The target is large ribosomal subunit protein uL23 from the Patescibacteria group.

Target sequence: MKLRPVLTEKSMSEAKKGNYTFFVERNMNKRQIRKMIEDVFGVKVVKVRTMNIVGEVRRTNTGKKRTIKPKKKAIVTLEGKDKIDLFGEVKK

Starting nanobody binder, numbered sequentially along the chain: EVQLVESGGGLVQPGRSLTLSCAASGFIIDGNLMGWYRQAPGKQRELVAAITDDMAFYADSVKGRFTISRDNAKNSIYLQMNSLRPEDTALYYCAAKDLETGANYWGQGTQVTVSS

Structure prediction before any mutation:
């Protein structure tokens, strides 16, 4: 299972509003995504939205073939004033 | 055992440049989240820049002046700091997050001082 933070200007602008964006495995459901993000980042997630990104492109005309694997984007909303600290705090 | 070792800090005049390096051992940076934090005296630690395999983020205060990069072959990340200002004076920490386990790792820091 691979979690990848999306670090674009748009996603980081949404993060200021409490909405955090990740790429996740396509086969994950919202409950699995919520738990994974809560476990990895130590936060409370109140809402998960998902979007499937379909990007299969085949090029057979000139001999180059590329398979772009579908992926899932998840946008999570945190409780209240909670924020994701990407690296966590140093614990005593 | 995991170690993150920063280097490249020093004393420089405003407007000059520095390159920080962070070498990781016992931890593979490929596929994980890496970043730079800084902490000035009397202030909270703040994220300066972060990098994944294919994307980078910068704090507003450094955008356009700092560039984070990675070299998977050397298992290292770098921070190119241009147009340095006195407010960039801080202890700069390398940080890592294992995106599979959630574990966090921190270096000891390298001091950057920007002063006339």
């Amino acid at each position: 299972m691979k979690l990848r933070p999306v670090l674009t200007e748009k996603s980081m602008s949404e993060a200021k509003k409490g909405n955090y964006t990740f790429f996740v495995e396509r086969n994950m459901n919202k409950r699995q995504i919520r738990k994974m993000i809560e476990d990895v980042f130590g936060v409370k997630v109140v809402k998960v939205r998902t979007m499937n990104i379909v990007g299969e492109v085949r090029r057979t005309n000139t001999g180059k073939k590329r398979t772009i694997k579908p992926k899932k984007k998840a946008i999570v909303t945190l409780e209240g004033k909670d924020k994701i600290d990407l690296f966590g705090e140093v614990k005593k | 055992e995991v170690q993150l070792v920063e280097s490249g800090g020093g004393l420089v005049q405003p407007g000059r440049s520095l390159t920080l390096s962070c070498a990781a051992s016992g931890f593979i940076i490929d596929g994980n989240l890496m970043g730079w934090y800084r902490q000035a005296p009397g202030k909270q630690r703040e994220l300066v820049a972060a990098i994944t395999d294919d994307m980078a983020f910068y704090a507003d205060s450094v955008k356009g002046r700092f560039t984070i990069s990675r070299d998977n072959a050397k298992n290292s990340i770098y921070l190119q700091m241009n147009s340095l200002r006195p407010e960039d004076t801080a202890l700069y920490y390398c940080a890592a997050k294992d995106l599979e386990t959630g574990a966090n790792y921190w270096g000891q820091g390298t001091q950057v001082t920007v002063s006339s």

All structures and outcomes come from computed predictions of the interface, and none is measured.

Introducing Phe57Trp into the binder's CDR2 is predicted to leave binding about the same. Both rings rest against target Leu7 and Met12, so the larger one finds no new partner, and binder Ala50 loses contact with target Phe87. The starting design remains the incumbent.

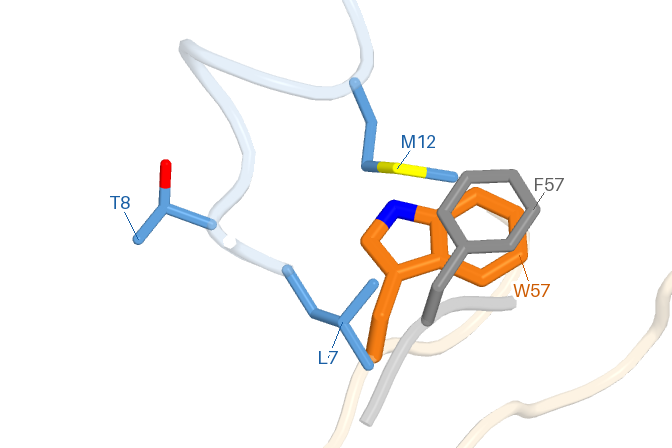
Phe57Trp beside target Leu7, Thr8 and Met12, with the old side chain gray, the new one orange and target residues blue. Throughout, dashed lines are the polar contacts of just the one model drawn; the text follows the consensus of the predictions, so the two can differ.

With Lys97Arg, Glu100Arg and Asn104Ser in CDR3, the modelled interface is likely better than the incumbent's, and all three edits are kept. Like the lysine, Arg97 contacts target Phe41 and hydrogen-bonds to the backbone of target Val40. Its guanidinium also bonds to the target backbone at Asp85 and Leu86, and the side chain meets target Leu86 and Phe87. Ser104 retains a bond to the backbone of target Phe87 but stops packing there, Arg100 only grazes the target, and binder Tyr37 loses its bond to target Asp85. Arg97 plausibly drives the gain, though it is not tested alone.

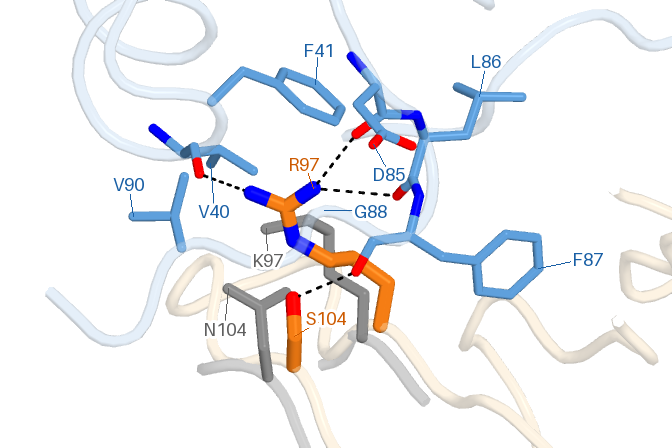
Lys97Arg and Asn104Ser with target Val40, Phe41 and Asp85 through Gly88.

One would expect the Gly102Asp variant to bind far more weakly than the incumbent. This CDR3 glycine only brushes target Val40, and the variant cannot be placed reliably, so contacts do not explain the loss. The loop may need glycine's flexibility or tolerate a charge poorly here.

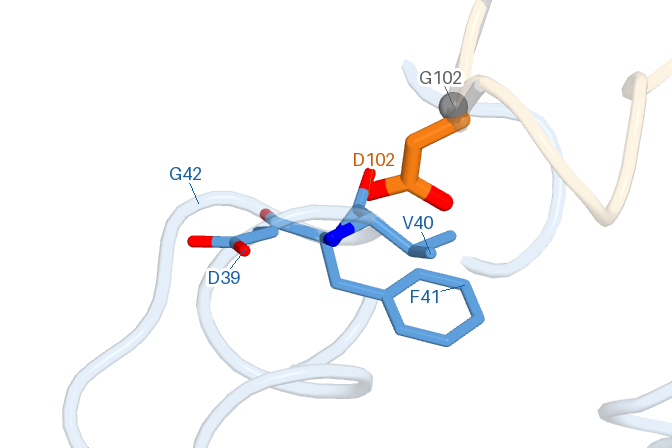
Gly102Asp laid onto the earlier design's pose, near target Asp39 through Gly42.

The prediction for Met55Glu with Gly102Asp is a large setback. In CDR2, Met55 lies against target Val6, Leu7 and Phe23, a nonpolar patch ill suited to a carboxylate. The candidate has no dependable pose, but Gly102Asp does that alone, leaving the effect of Glu55 unclear.

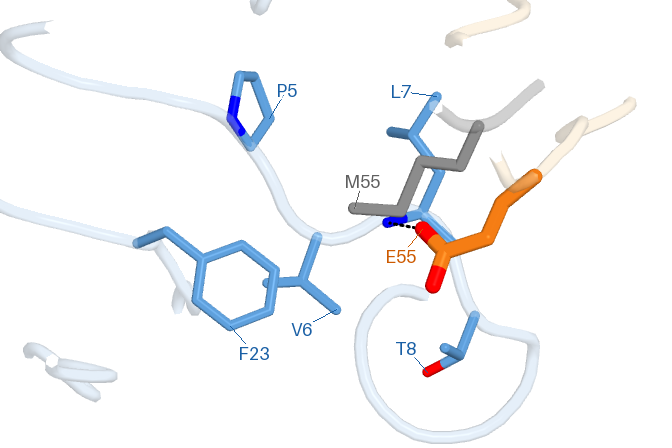
Met55Glu beside target Pro5 through Thr8 and Phe23.

Introducing Thr52Val in CDR2 is predicted to raise binding greatly, and this candidate becomes the incumbent. Threonine contacts target Arg4 and Leu7, whereas valine contacts target Pro5 and Leu7. Replacing a hydroxyl with a methyl probably suits these nonpolar neighbours while adding little bulk. Nearby, binder Leu33 reaches target Pro5, and target Arg4 trades its salt bridge with binder Asp54 for contact with binder Asp53 and a hydrogen bond to the binder's Gly31 backbone.

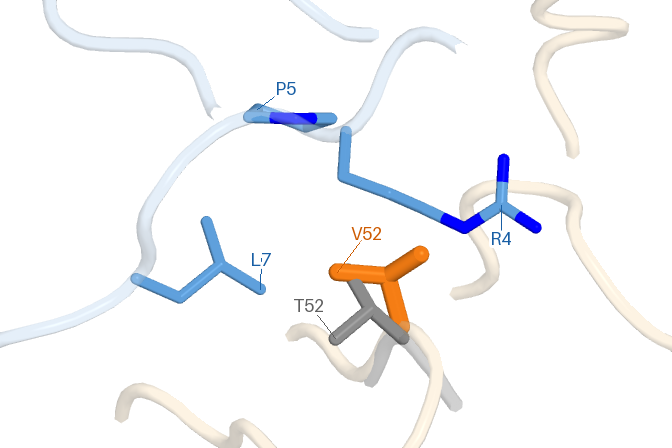
Thr52Val among target Arg4, Pro5 and Leu7.

The computed interface for Asp53Glu, Arg97Ser and Ser104Asn is likely far worse than the incumbent's. No reliable pose emerges. Serine is too short to reproduce the bonds from Arg97 to the target backbone, which is one plausible cause. The other edits alter the salt-bridge partner of target Arg4 and a hydrogen-bond partner of target Phe87, and may also contribute.

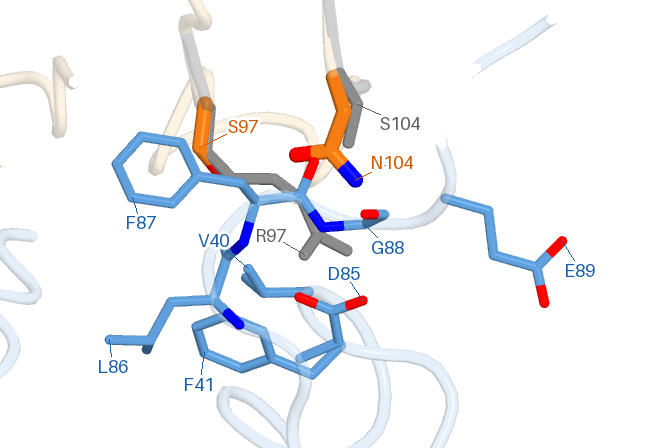
Arg97Ser and Ser104Asn laid onto the earlier design's pose, with target Val40, Phe41 and Asp85 through Glu89.

Met55Glu alone would be expected to weaken binding sharply relative to the incumbent. Glutamate forms a salt bridge with target Arg4 and both contacts target Leu7 and bonds to its backbone, but gives up methionine's packing against target Val6 and Phe23. Binder Gly31 also loses its bond to target Arg4, and binder Val52 shifts from target Pro5 to Arg4. The new polar contacts apparently cannot repay these losses.

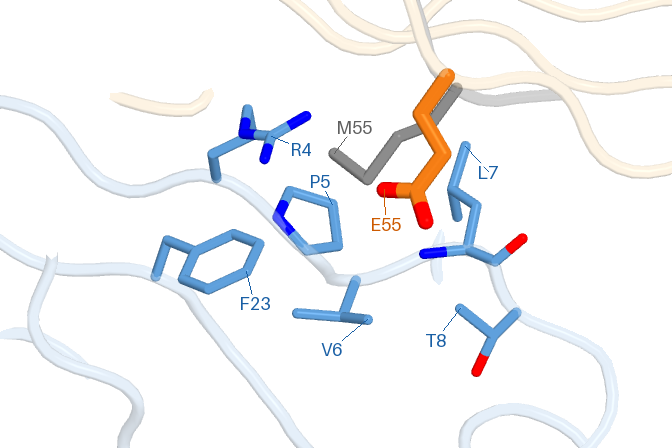
Met55Glu with target Arg4 through Thr8 and Phe23.

Phe57Ile with Ser104Val amounts to a predicted improvement, and both edits are carried forward. In the incumbent, Phe57 reaches only target Met12, while the branched isoleucine meets target Leu7, Thr8 and Met12. Val104 exchanges serine's backbone hydrogen bond for packing against target Phe87. Binder Arg97 gains a bond to the backbone of target Gly88 but stops packing against target Leu86 and Phe87, and binder Arg45 leaves target Val90. Better nonpolar fit at either edited site could account for the gain.

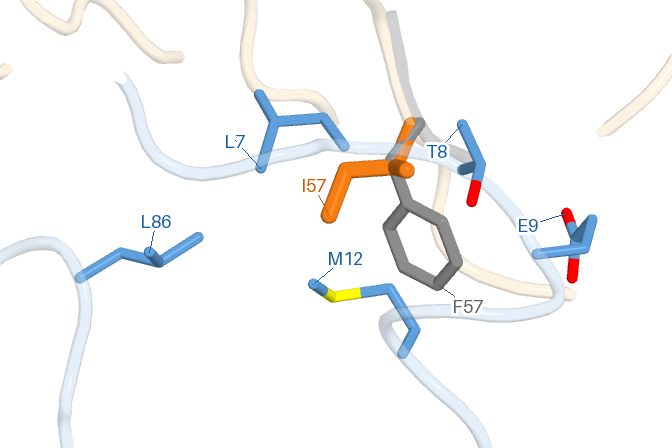
Phe57Ile near target Leu7, Thr8, Glu9, Met12 and Leu86.

Introducing Asp98Phe and Leu99Glu in CDR3 is predicted to lower binding greatly. Asp98 scarcely meets the target, and Phe98 finds no stable partner. Glu99 replaces leucine's contact with target Pro5 by touching target Lys2, pairing backbones with target Leu3 and forming a salt bridge with target Arg4. Meanwhile, binder Arg97 loses its bonds to target Val40 and Asp85, suggesting that the new contacts come at the expense of the loop's seating.

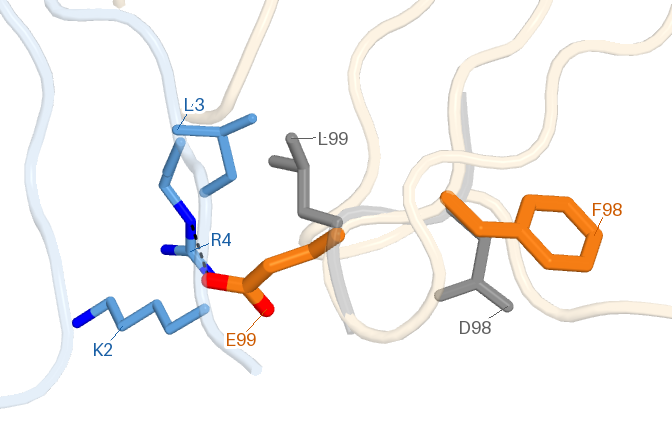
Leu99Glu and Asp98Phe near target Lys2, Leu3 and Arg4, with the old binder laid onto the new pose.

For Arg97Gln with Arg100Lys, the modelled interface is likely much poorer than the incumbent's. Arg97 bonds to the target backbone at Val40, Asp85, Leu86 and Gly88, whereas the shorter, neutral glutamine engages only target Phe87. Binder Leu33, Leu47 and Met55 also lose packing. Position 100 stays peripheral with either residue, so Gln97 is the likelier cause, although it is not isolated.

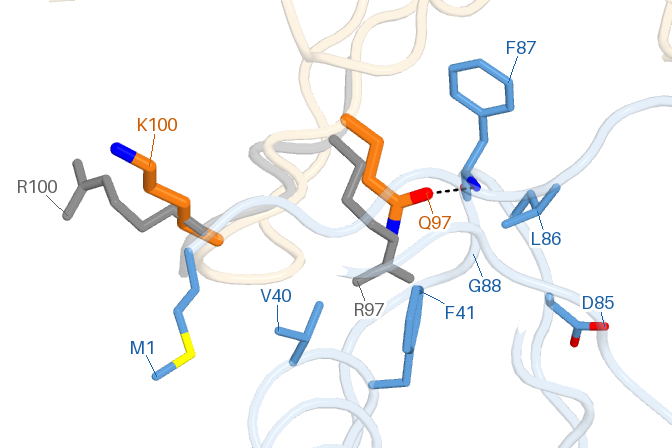
Arg97Gln and Arg100Lys with target Met1, Val40, Phe41 and Asp85 through Gly88.

One would expect the candidate with Val52Met and Asp53Tyr to bind much more weakly than the incumbent. Methionine extends beyond target Leu7 to Arg4 and Pro5, while tyrosine leans on target Arg4 without aspartate's salt bridge. Binder Gly31, Leu33 and Met55 lose their respective contacts with target Arg4, Pro5 and Phe23. Both crowding and the missing charge pair may matter.

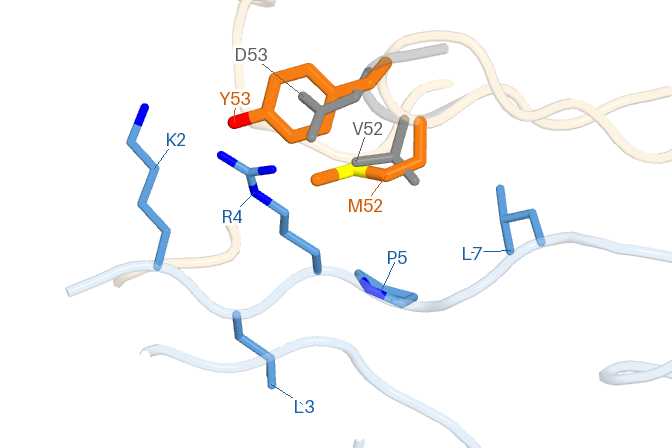
Val52Met and Asp53Tyr beside target Lys2 through Pro5 and Leu7.

The computed result for Asp53Ile with Ile57Val is a large setback. Val57 keeps the same target partners as isoleucine. Ile53 touches target Arg4 but cannot pair with its charge, and binder Gly31 and Leu33 again part from target Arg4 and Pro5. This points toward the lost salt bridge without proving it responsible.

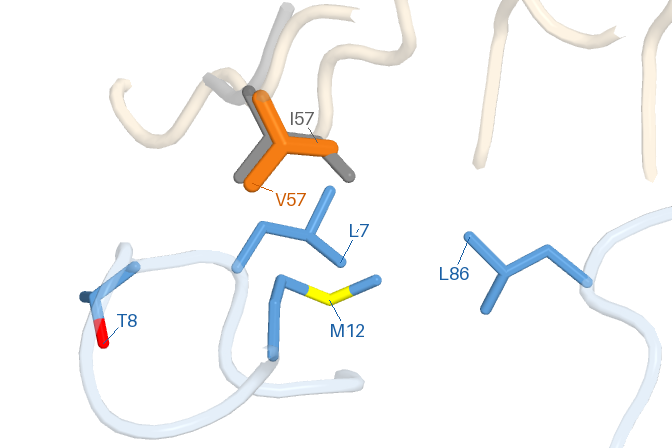
Ile57Val near target Leu7, Thr8, Met12 and Leu86.

Introducing Met55Glu, Arg97Phe and Leu99Arg is expected to reduce binding severely, and the complex has no trustworthy pose. Glu55 is already unfavorable alone, phenylalanine cannot donate arginine's side-chain hydrogen bonds, and Arg99 puts a charge where leucine covers target Pro5. Their shares cannot be separated.

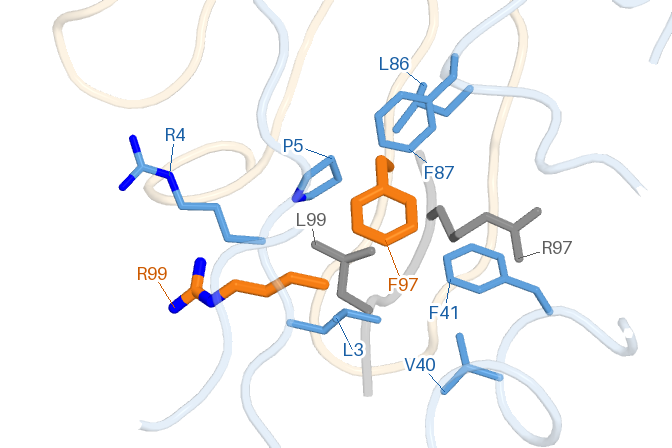
Arg97Phe and Leu99Arg with target Leu3 through Pro5, Val40, Phe41, Leu86 and Phe87.

The predicted interface with Gly31Phe, Leu33Phe and Asp98Ser is likely far worse than the incumbent's. In CDR1, the Gly31 backbone bonds to target Arg4, and Leu33 fits among target Pro5, Leu86 and Phe87; binder Asp98 is marginal to the interface. Two added rings may overfill the CDR1 site, but the candidate's placement is too uncertain to show this.

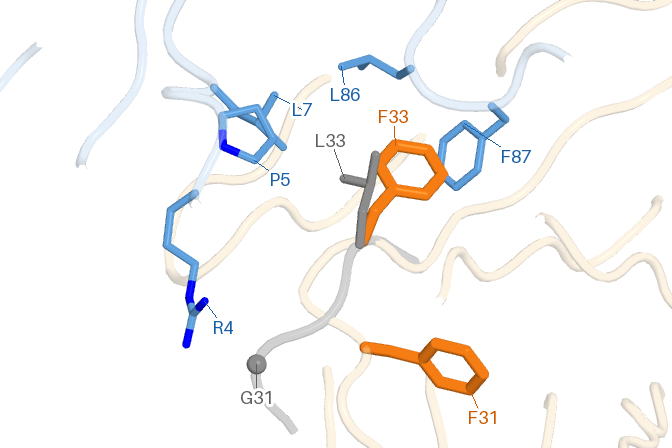
Leu33Phe and Gly31Phe laid onto the earlier design's pose, with target Arg4, Pro5, Leu7, Leu86 and Phe87.

One would expect Thr101Asn with Val104Trp to bind far less tightly than the incumbent. Thr101 only skims target Asp39, while Val104 sits directly against target Phe87. Tryptophan may be too large for a site that accommodates asparagine, serine and valine, though no settled pose is available to confirm it.

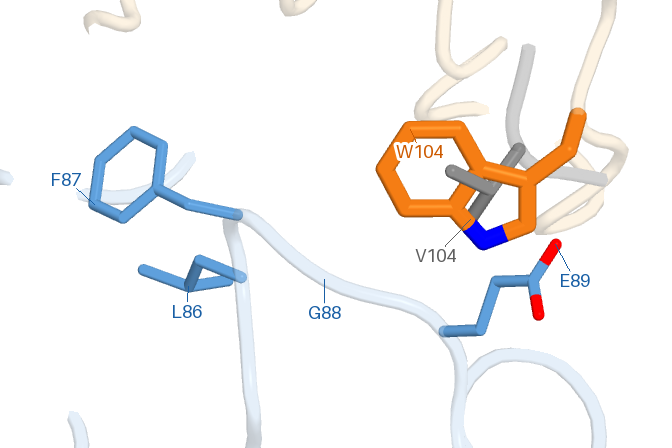
Val104Trp beside target Leu86 through Glu89.

Val52Leu with Met55Trp is, in prediction, a major setback, with no clear binding geometry. Val52 and Met55 both contact target Leu7, and Met55 also covers target Val6 and Phe23. Both replacements are hydrophobic but larger, suggesting that this patch selects for shape as well as nonpolar character.

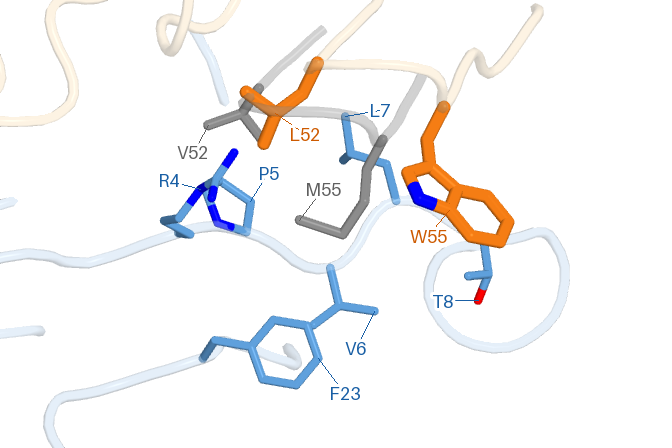
Met55Trp and Val52Leu with target Arg4 through Thr8 and Phe23.

Introducing Leu33Asp and Val52Ile is predicted to lower binding steeply and leaves the pose unresolved. Aspartate would bring a charge into leucine's place among target Pro5, Leu86 and Phe87, probably at a high cost in lost hydration. Isoleucine's extra bulk beside target Leu7 may add to the penalty.

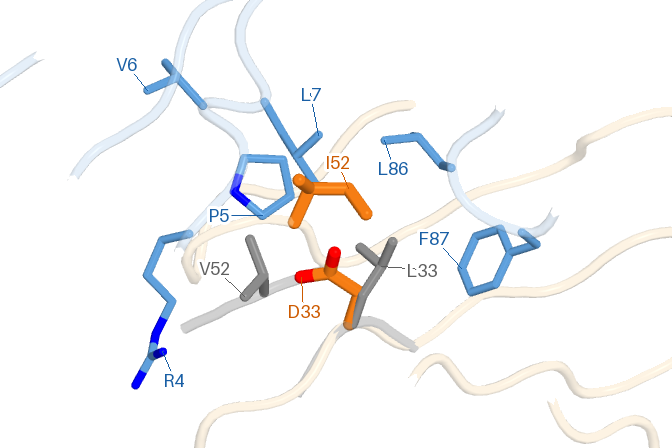
Leu33Asp and Val52Ile laid onto the earlier design's pose, near target Arg4 through Leu7, Leu86 and Phe87.

With Gly31Ile, Gly35Leu and Thr101Ile, the computed interface is likely much worse than the incumbent's. Gly31 bonds to target Arg4, while Gly35 and Thr101 lightly touch target Phe87 and Asp39, respectively. Side chains at the two glycines could crowd the interface or distort CDR1, but the candidate yields no reliable contacts to distinguish these possibilities.

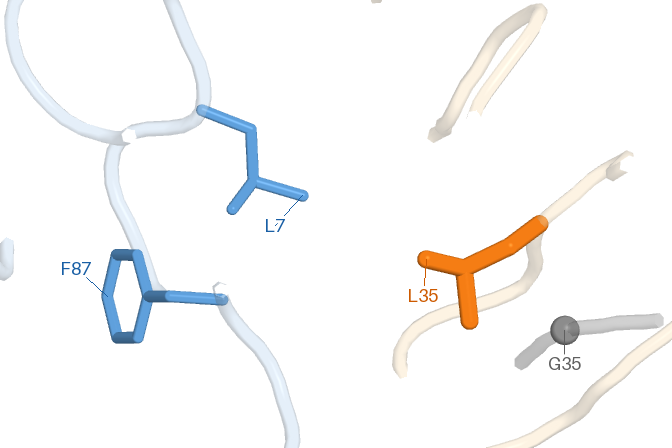
Gly35Leu with target Leu7 and Phe87.

The candidate with Asp98Asn and Gly102Asp would be expected to bind far more weakly than the incumbent. Neither position makes substantial target contact before or after. Binder Arg97, however, loses its bonds to target Val40 and Asp85 and its packing against target Phe41. New links from binder Tyr37 to target Asp85 and from binder Asp60 to target Lys16 do not compensate. An indirect effect on CDR3 shape would fit all the candidates carrying Asp102.

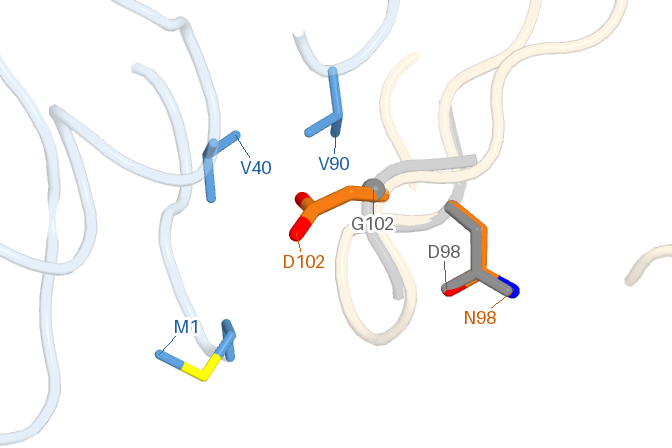
Gly102Asp and Asp98Asn near target Met1, Val40 and Val90, with the old binder laid onto the new pose.

The best design overall carries Thr52Val, Phe57Ile, Lys97Arg, Glu100Arg and Asn104Val, the last by way of serine. It is predicted to bind far better than the starting nanobody, with a confidently modelled interface.

Final sequence: EVQLVESGGGLVQPGRSLTLSCAASGFIIDGNLMGWYRQAPGKQRELVAAIVDDMAIYADSVKGRFTISRDNAKNSIYLQMNSLRPEDTALYYCAARDLRTGAVYWGQGTQVTVSS

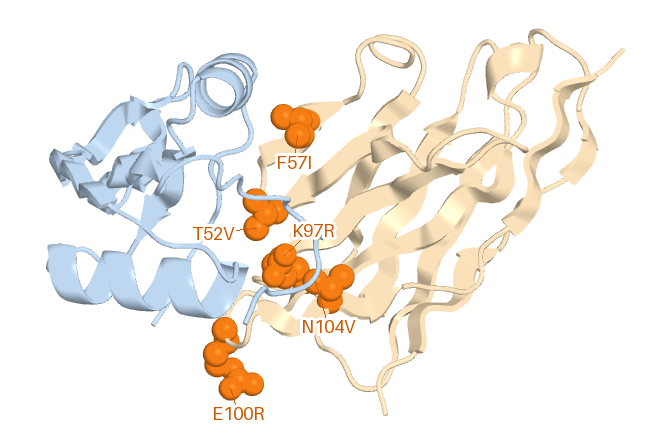
The final complex, with the target pale blue, the binder pale orange and side chains that differ from the start as orange spheres.

The predictions favor a binder that covers two nonpolar areas with closely fitting side chains. Binder Val52, Met55, Ile57 and Leu99 cover target Pro5 through Thr8, Met12 and Phe23, and Val52 is the only gain traced to a single edit. Binder Leu33, Tyr37, Leu47, Ala50, Ala95 and Val104 surround target Phe87. The favored polar anchors are an arginine at binder position 97, bridging the target backbone at Val40, Asp85, Leu86 and Gly88, and binder Asp53 and the Gly31 backbone, which hold target Arg4. Binder Lys63 adds a salt bridge to target Glu9.

The predictions disfavor glutamate at binder position 55, even when it gains a salt bridge, and aspartate in place of binder Gly102, despite that residue's minimal contact. Less directly, the combined edits argue against charges at binder positions 33 and 99, extra bulk at 31, 33, 35, 52, 55 and 104, and replacing binder Asp53, Arg97 or Asp98.